Designing a minibinder against a bacterial SCP2 domain-containing protein

Our target is an SCP2 domain-containing protein from bacteria.

Target sequence: MAVDIKKLFNEELPAALAKNAEDAKTIGAKYQMNVTGEGEWNIDVTSTGPSCKPGTADADCTMTIAAEDFQKLIENPQANGMQLFFAGKLKVTGNQMLAMKLQKLFSYK

Starting minibinder: DDDDDDDDDRRRRMKRRFRRDFEESLREMIRELRRYARRRGISDDTLARMIMELEVIYAIVYGINYFLLSP

Computed backbone of the complex, before any changes:
Amino acid sequence: MAVDIKKLFNEELPAALAKNAEDAKTIGAKYQMNVTGEGEWNIDVTSTGPSCKPGTADADCTMTIAAEDFQKLIENPQANGMQLFFAGKLKVTGNQMLAMKLQKLFSYK
Amino acid sequence: DDDDDDDDDRRRRMKRRFRRDFEESLREMIRELRRYARRRGISDDTLARMIMELEVIYAIVYGINYFLLSP
């Protein structure tokens, strides 16, 4: 099923972060999520956060993926993840140890 | 009261199984990547870099899917 990417980043993630604010801030990073064709979001889980706001700002890690590829990853990550990896369609730049903490950032729901 | 506890237990079991399945999938993909590297003569340095990138991608994909499994 298709995921509402705008709802995910504008409503669901901000609510989850606000509900778990003190633990989320222990991540100590800023993330930029660029979903090409859908939008961009800057996530602050440092002491100045937590927040997830539309737009582009400074970040420790940046993820870039097209909206259609994002949907493919959600639909079947095991089947599509390797294909997108070899095709270079998911790009992650910045501190790789902090990029791994994106897993924790999404654990709060 | 029992309904609420059963739903929480079911969700916890699904999340643990999902995590286990994802970790196994990642190990299988790394194994396949190592086989690929041997067949193609890819250097150890390049392979290590590819493994690290794959691990980051899997962590992100795992996180997003975990989030969406939650109500």
């Amino acid at each position: 099923m298709a995921v509402d990417i705008k709802k995910l980043f504008n409503e669901e993630l901000p609510a989850a972060l606000a509900k778990n604010a003190e633990d989320a801030k222990t991540i100590g990073a800023k993330y930029q999520m660029n979903v090409t064709g859908e939008g961009e979001w800057n996530i602050d889980v440092t002491s100045t956060g937590p927040s997830c706001k539309p737009g582009t700002a400074d970040a420790d890690c940046t993820m870039t993926i097209a909206a259609e590829d994002f949907q493919k990853l959600i639909e079947n990550p095991q089947a599509n993840g390797m294909q997108l990896f070899f095709a270079g369609k998911l790009k992650v730049t910045g501190n790789q140890m902090l990029a791994m903490k994106l897993q924790k950032l999404f654990s709060y729901k | 009261d029992d309904d609420d506890d059963d739903d929480d237990d079911r969700r916890r079991r699904m999340k643990r199984r999902f995590r286990r399945d994802f970790e196994e999938s990642l190990r299988e993909m790394i194994r396949e990547l190592r086989r690929y590297a041997r067949r193609r003569g890819i250097s150890d340095d390049t392979l290590a870099r590819m493994i690290m990138e794959l691990e980051v991608i899997y962590a992100i994909v795992y996180g997003i899917n975990y989030f969406l499994l939650s109500p």

Every structure and every effect on binding described here comes from a computer prediction, and none has been measured in a laboratory.

We begin with the starting design as our baseline and the variant A59S+G63A+F67L. The modelled interface deteriorates. Beforehand, binder A59 rests on target M100, G63 grazes target Q103 and F106, and F67 covers a patch including target L8, L13 and F106. The variant cannot be placed reliably on the target, so we have no new contacts to explain the result, and the baseline stays.

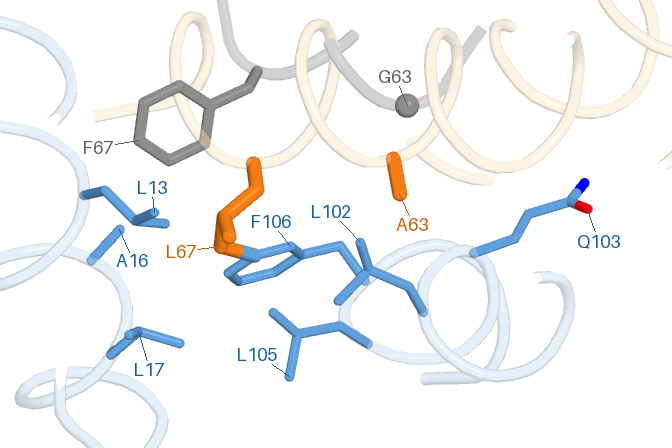
F67L and G63A near target L13, A16, L102 and F106, with old side chains in gray, new ones in orange and target residues in blue. Dashes in these pictures mark polar contacts in a single prediction; the text counts only contacts that most of the models share.

With E24R+L54M+F67L, the modelled interface improves greatly. The binder shifts, and its L67 lies against target L13, L17, N20 and L105. Binder M54 keeps target F85 and trades M82 for G81, while binder position 24 has no lasting contact before or after. The first helix gives up contacts with target P77 and Q78, but its K15 and F18 reach target F106, and K15 forms a salt bridge with target D23. The smaller leucine may permit this new seating, though F67L was also in the previous variant and cannot take the credit alone. All three edits enter the baseline.

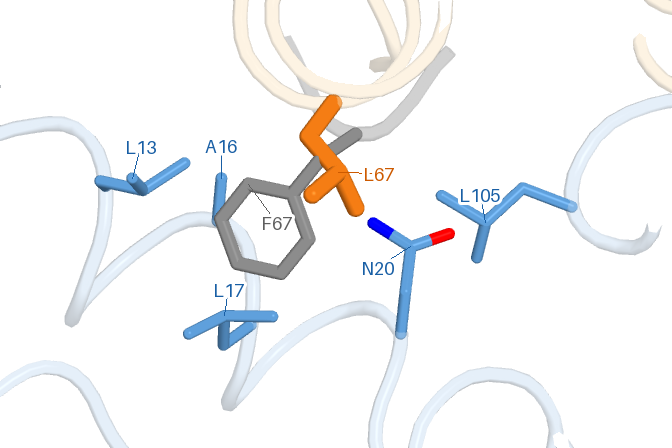
F67L among target L13, A16, L17, N20 and L105, with the old binder superimposed on the new pose.

Next comes K15F+E32K+N65W, and the modelled interface deteriorates sharply. Binder F15 keeps target Y108 but loses F106 and, having no charge, the salt bridge to target D23. Binder positions 32 and 65 still touch target M82 and I74, respectively, while binder V56 and A59 leave target M100. Any of these changes could contribute, and we keep none.

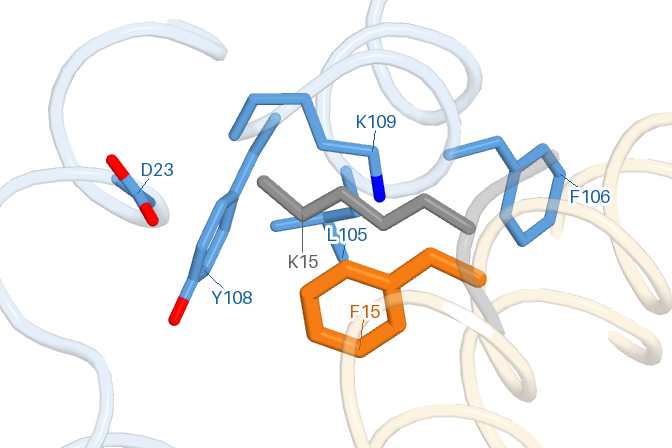
K15F beside target D23, F106 and Y108.

Under F18Y+I64L, the modelled interface deteriorates. Binder Y18 meets target F106 just as phenylalanine did, while binder position 64 moves from target I74 to L13 and F70. Leucine branches differently from isoleucine and may fit this spot less well, though the added hydroxyl at 18 could also matter.

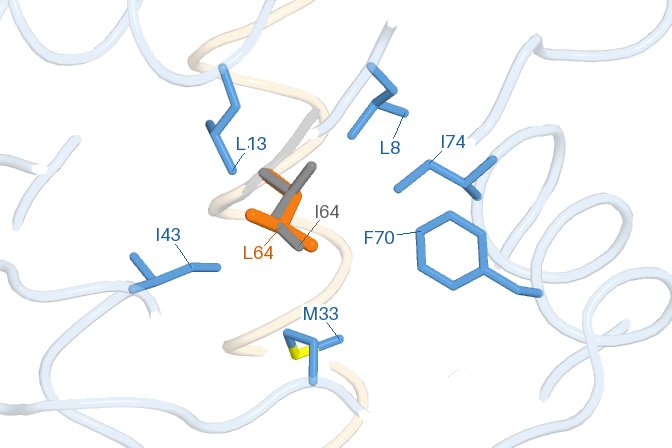
I64L among target L13, F70 and I74.

Now take K15R+L33I+M54K. The modelled interface deteriorates severely, leaving no trustworthy arrangement to inspect. In the baseline, binder K15 pairs with target D23, and binder L33 and M54 share the greasy surface around target F85. Putting a charged lysine against that surface is a plausible cause, but one we can only infer.

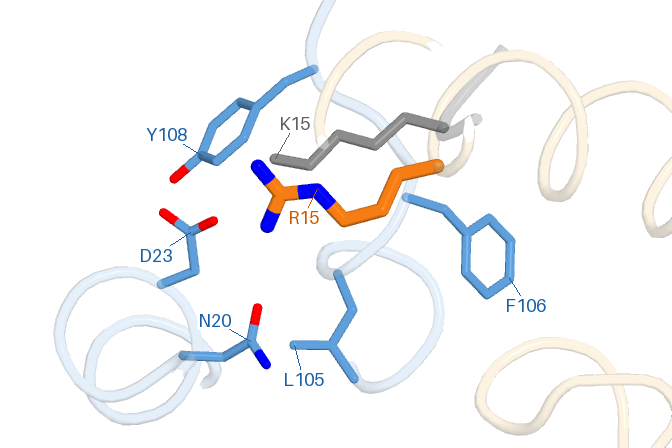
K15R near target D23, F106 and Y108, with the variant superimposed on the earlier design's pose.

R19W+V56L leaves the modelled interface about the same. Binder W19 adds target Y108 to F106 and S107. Binder L56 keeps target V92 and A99 and reaches toward C61, N95 and L98, giving up Q96 and M100. The salt bridge to target D23 also goes. Gains and losses appear to cancel, and the baseline stands.

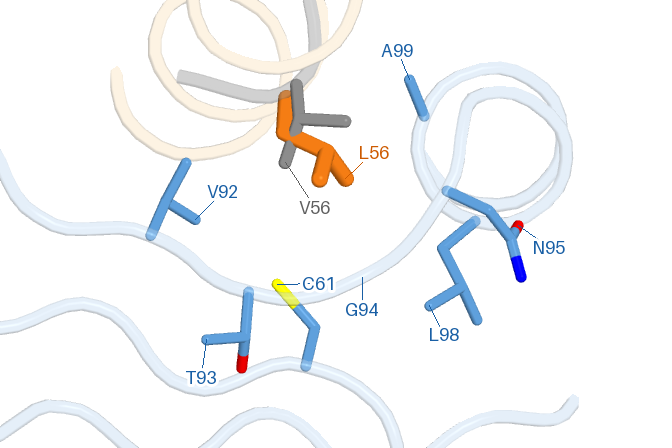
V56L among target C61, V92, N95, L98 and A99.

With F18A+Y66F, the modelled interface is essentially unchanged. Binder A18 still touches target F106, and binder F66 lies on target L105 and F106 as tyrosine did. Neither the ring at 18 nor the hydroxyl at 66 seems essential here, but the edits are not carried forward.

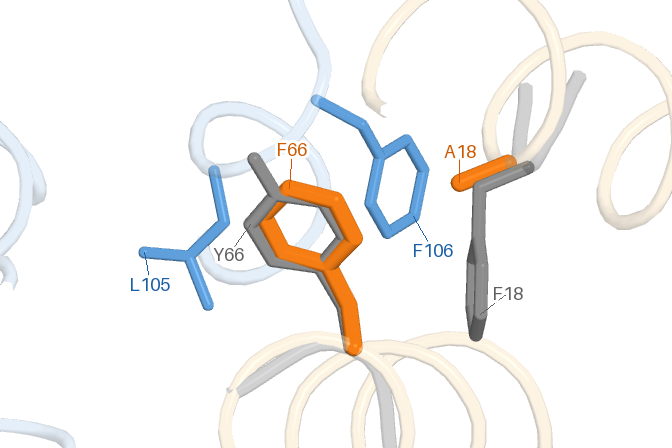
Y66F and F18A beside target L105 and F106.

For F18G+M54L+V56A, we see a large deterioration of the modelled interface. Binder G18 loses target F106, L54 keeps only target F85, and A56 keeps only target V92. Hydrogen bonds to target Q78 and the backbone of P77 vanish too. Since alanine was tolerated at 18, glycine may be loosening the first helix, although the other edits remove packing as well.

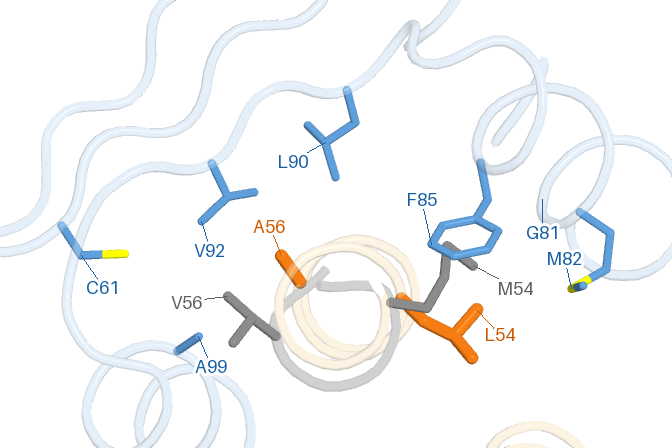
V56A and M54L near target G81, F85, V92 and A99.

We turn to S25N+N65R, and the modelled interface improves. Serine at binder position 25 only brushed target Q78, whereas N25 rests against it and makes a backbone hydrogen bond, as binder E28 loses its own bond to that residue. Binder R65 preserves the hydrogen bond to the backbone of target I74 and extends to target P77. The longer side chains probably cover this rim more fully, and both join the baseline.

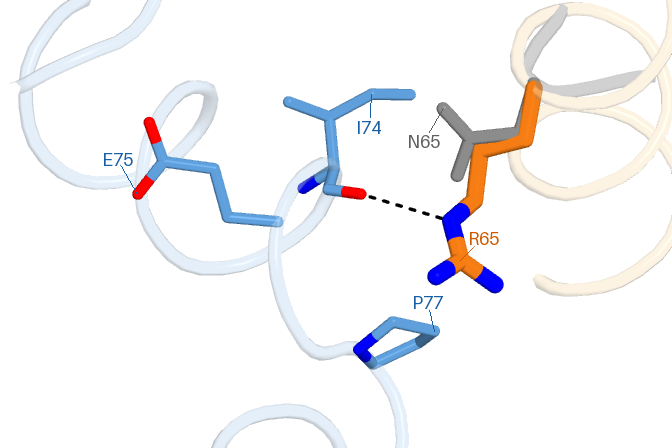
N65R beside target I74, E75 and P77.

K15R+G63A makes the modelled interface deteriorate. Binder position 15 stays on target F106. Binder G63 sat just within reach of target L102, L105 and F106, and alanine now presses on L102. Nearby, binder V56 loses target M100 and binder I60 trades target Y31 for L102. The extra methyl group may nudge the second helix out of its seat.

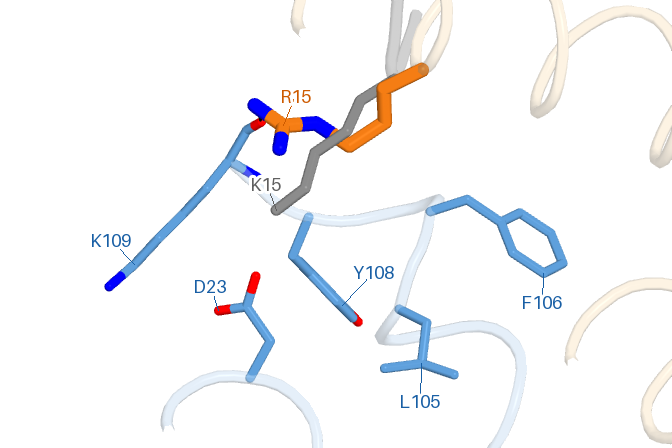
K15R near target D23, L105, F106 and Y108.

Consider Y66D+L67F. The modelled interface deteriorates greatly. Binder D66 abandons target L105 and F106, nonpolar partners poorly suited to a short, charged side chain. Binder F67 returns to the patch it occupied at the start, including target L8, E12 and F106, while binder F18 and R19 lose F106. This suggests that a ring at 66 and leucine at 67 together support the shifted seating.

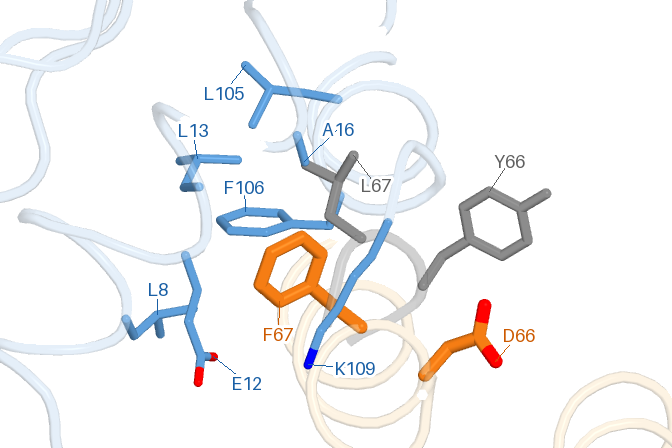
L67F and Y66D among target L8, E12, L13, L105 and F106.

With E28V+R65M, the modelled interface deteriorates. Binder position 28 hardly reaches target Q78 in either form. Binder M65 still lies on target I74 and P77, but the hydrogen bond to the I74 backbone is gone. Methionine's side chain cannot donate one, which is the likeliest explanation among the contacts.

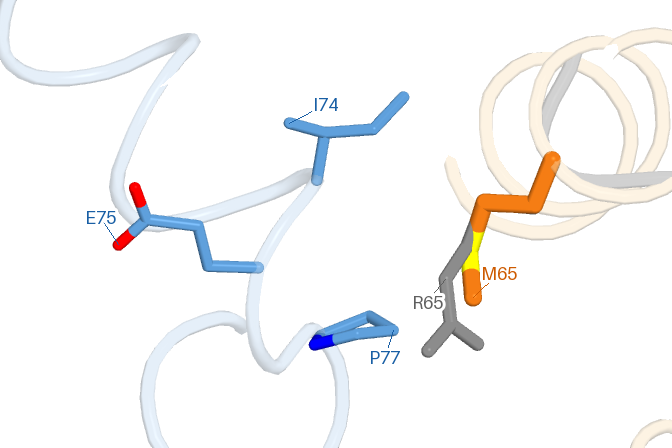
R65M beside target I74, E75 and P77.

The variant K15D+R65W brings a steep deterioration of the modelled interface. Binder W65 keeps target P77 but loses both packing and hydrogen bonding at I74. Binder D15 still touches target F106, yet places a negative charge in the vicinity of target D23. Both changes could hurt, and we cannot separate them.

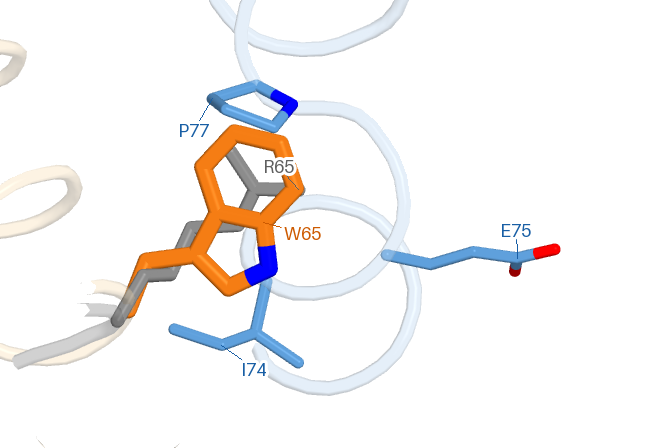
R65W beside target I74, E75 and P77.

After M50I+Y62F, the modelled interface holds about level. Binder I50 keeps target F85 and F86, and binder F62 keeps target P77 and F106. Similar hydrophobic side chains seem to serve equally well at these positions, and we stay with the baseline.

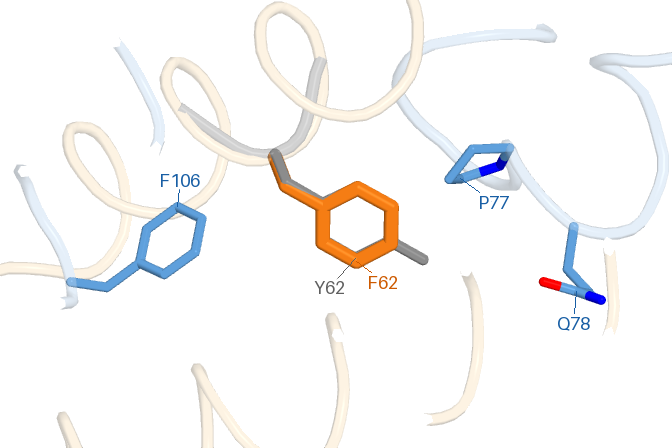
Y62F near target P77, Q78 and F106.

Next is M52E+E55L+Y66F, where the modelled interface deteriorates. Binder M52 rested on target Q96, which glutamate only skims. Binder L55 retains target M100, and F66 retains target L105 and F106. As Y66F was tolerated earlier, the thinner packing at 52 is a reasonable suspect, though it is not tested alone.

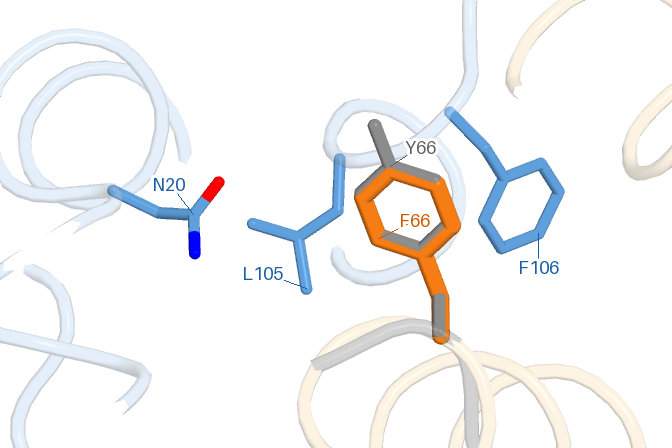
Y66F beside target N20, L105 and F106.

With K15R+P71L, the modelled interface improves. At the binder's tip, proline offered only a backbone hydrogen bond to target K19. Leucine keeps that bond and lies along target E12, A15 and A16, while binder S70 gains its own backbone bond to target K19. Binder R15 touches target F106 as lysine did, so the new packing at the tip is the likelier source of the gain. Both edits pass into the baseline.

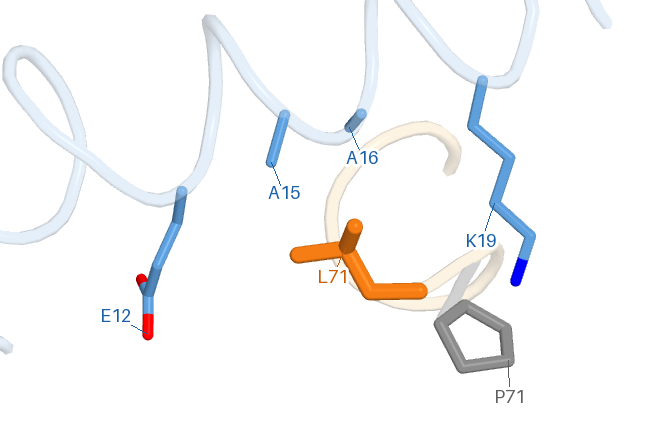
P71L beside target E12, A15, A16 and K19.

V56A+A59S+G63A produces no clear change in the modelled interface. Binder A56 keeps target Q96 but loses A99 and M100. Binder S59 stays on target M100 and adds a hydrogen bond to Q103, and binder A63 meets target L102. New polar contacts, including one from binder E55 to target Q103, may offset the lost packing. The baseline remains.

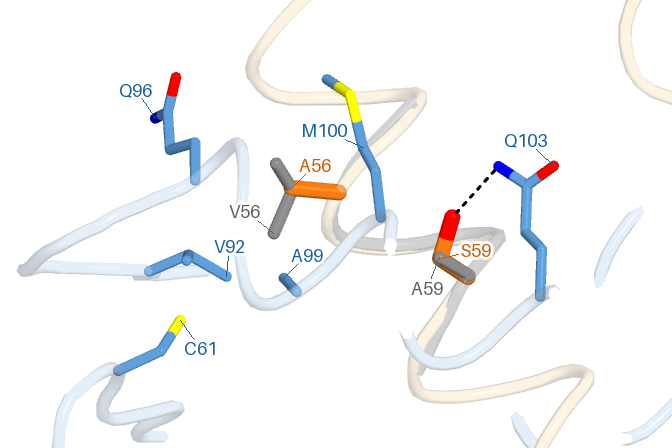
V56A and A59S among target Q96, A99, M100 and Q103.

Under G63A+Y66F, the modelled interface deteriorates. Binder A63 again presses on target L102, and F66 stays on target L105 and F106. Farther away, binder N25 and Y58 both lose hydrogen bonds to target Q78. Added bulk at 63 may shift the helix, here without new polar contacts to compensate, though Y66F could share the responsibility.

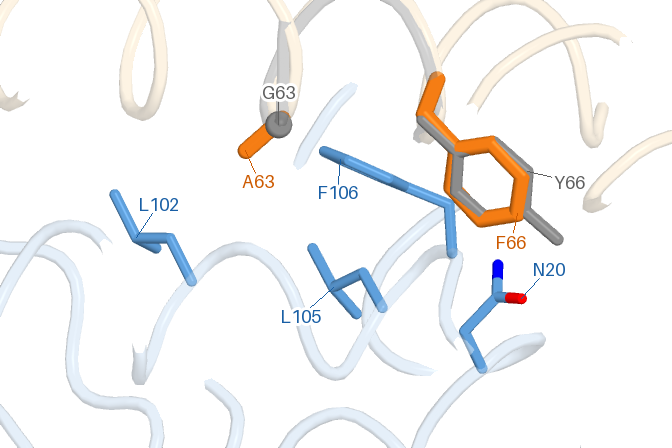
Y66F and G63A near target N20, L102, L105 and F106.

The best design overall therefore carries K15R+E24R+S25N+L54M+N65R+F67L+P71L. Its modelled interface is greatly improved over the start and is predicted with confidence.

Final sequence: DDDDDDDDDRRRRMRRRFRRDFERNLREMIRELRRYARRRGISDDTLARMIMEMEVIYAIVYGIRYLLLSL

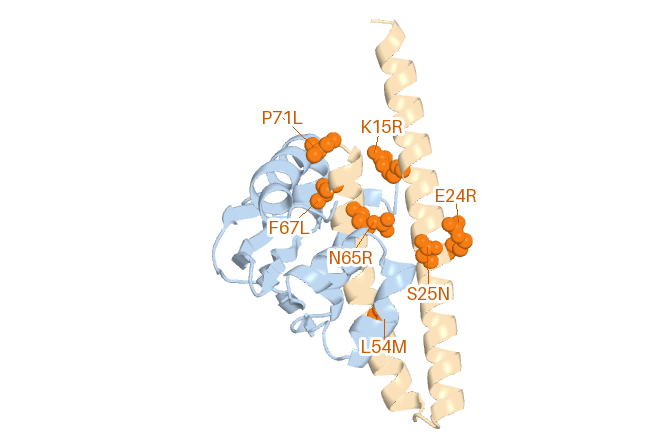
The whole final complex, with the target in pale blue, the binder in pale orange and side chains that differ from the start as orange spheres.

So what does this target want? The predictions favor a largely hydrophobic second helix, with binder I57, I60, V61 and I64 against a surface that includes target M33, I74, L90 and V92. They favor leucine at binder position 67 beside target L13 and L17, an aromatic ring at 66 on target L105 and F106, and nonpolar side chains at 33, 50 and 54 around target F85 and F86.

At the edges, the predictions favor lysine or arginine at binder position 15 by target F106, asparagine at 25 on target Q78, arginine at 65 to bond with the backbone of target I74, and leucine at 71 along target A15 and A16.

They lean against a charge at binder position 54 or 66, glycine at 18, phenylalanine or aspartate at 15, and tryptophan or methionine at 65. Glycine looks safest at 63, where alanine adds a contact yet never appears in an improved variant. Because every variant combines edits, each of these preferences remains an inference about predicted binding.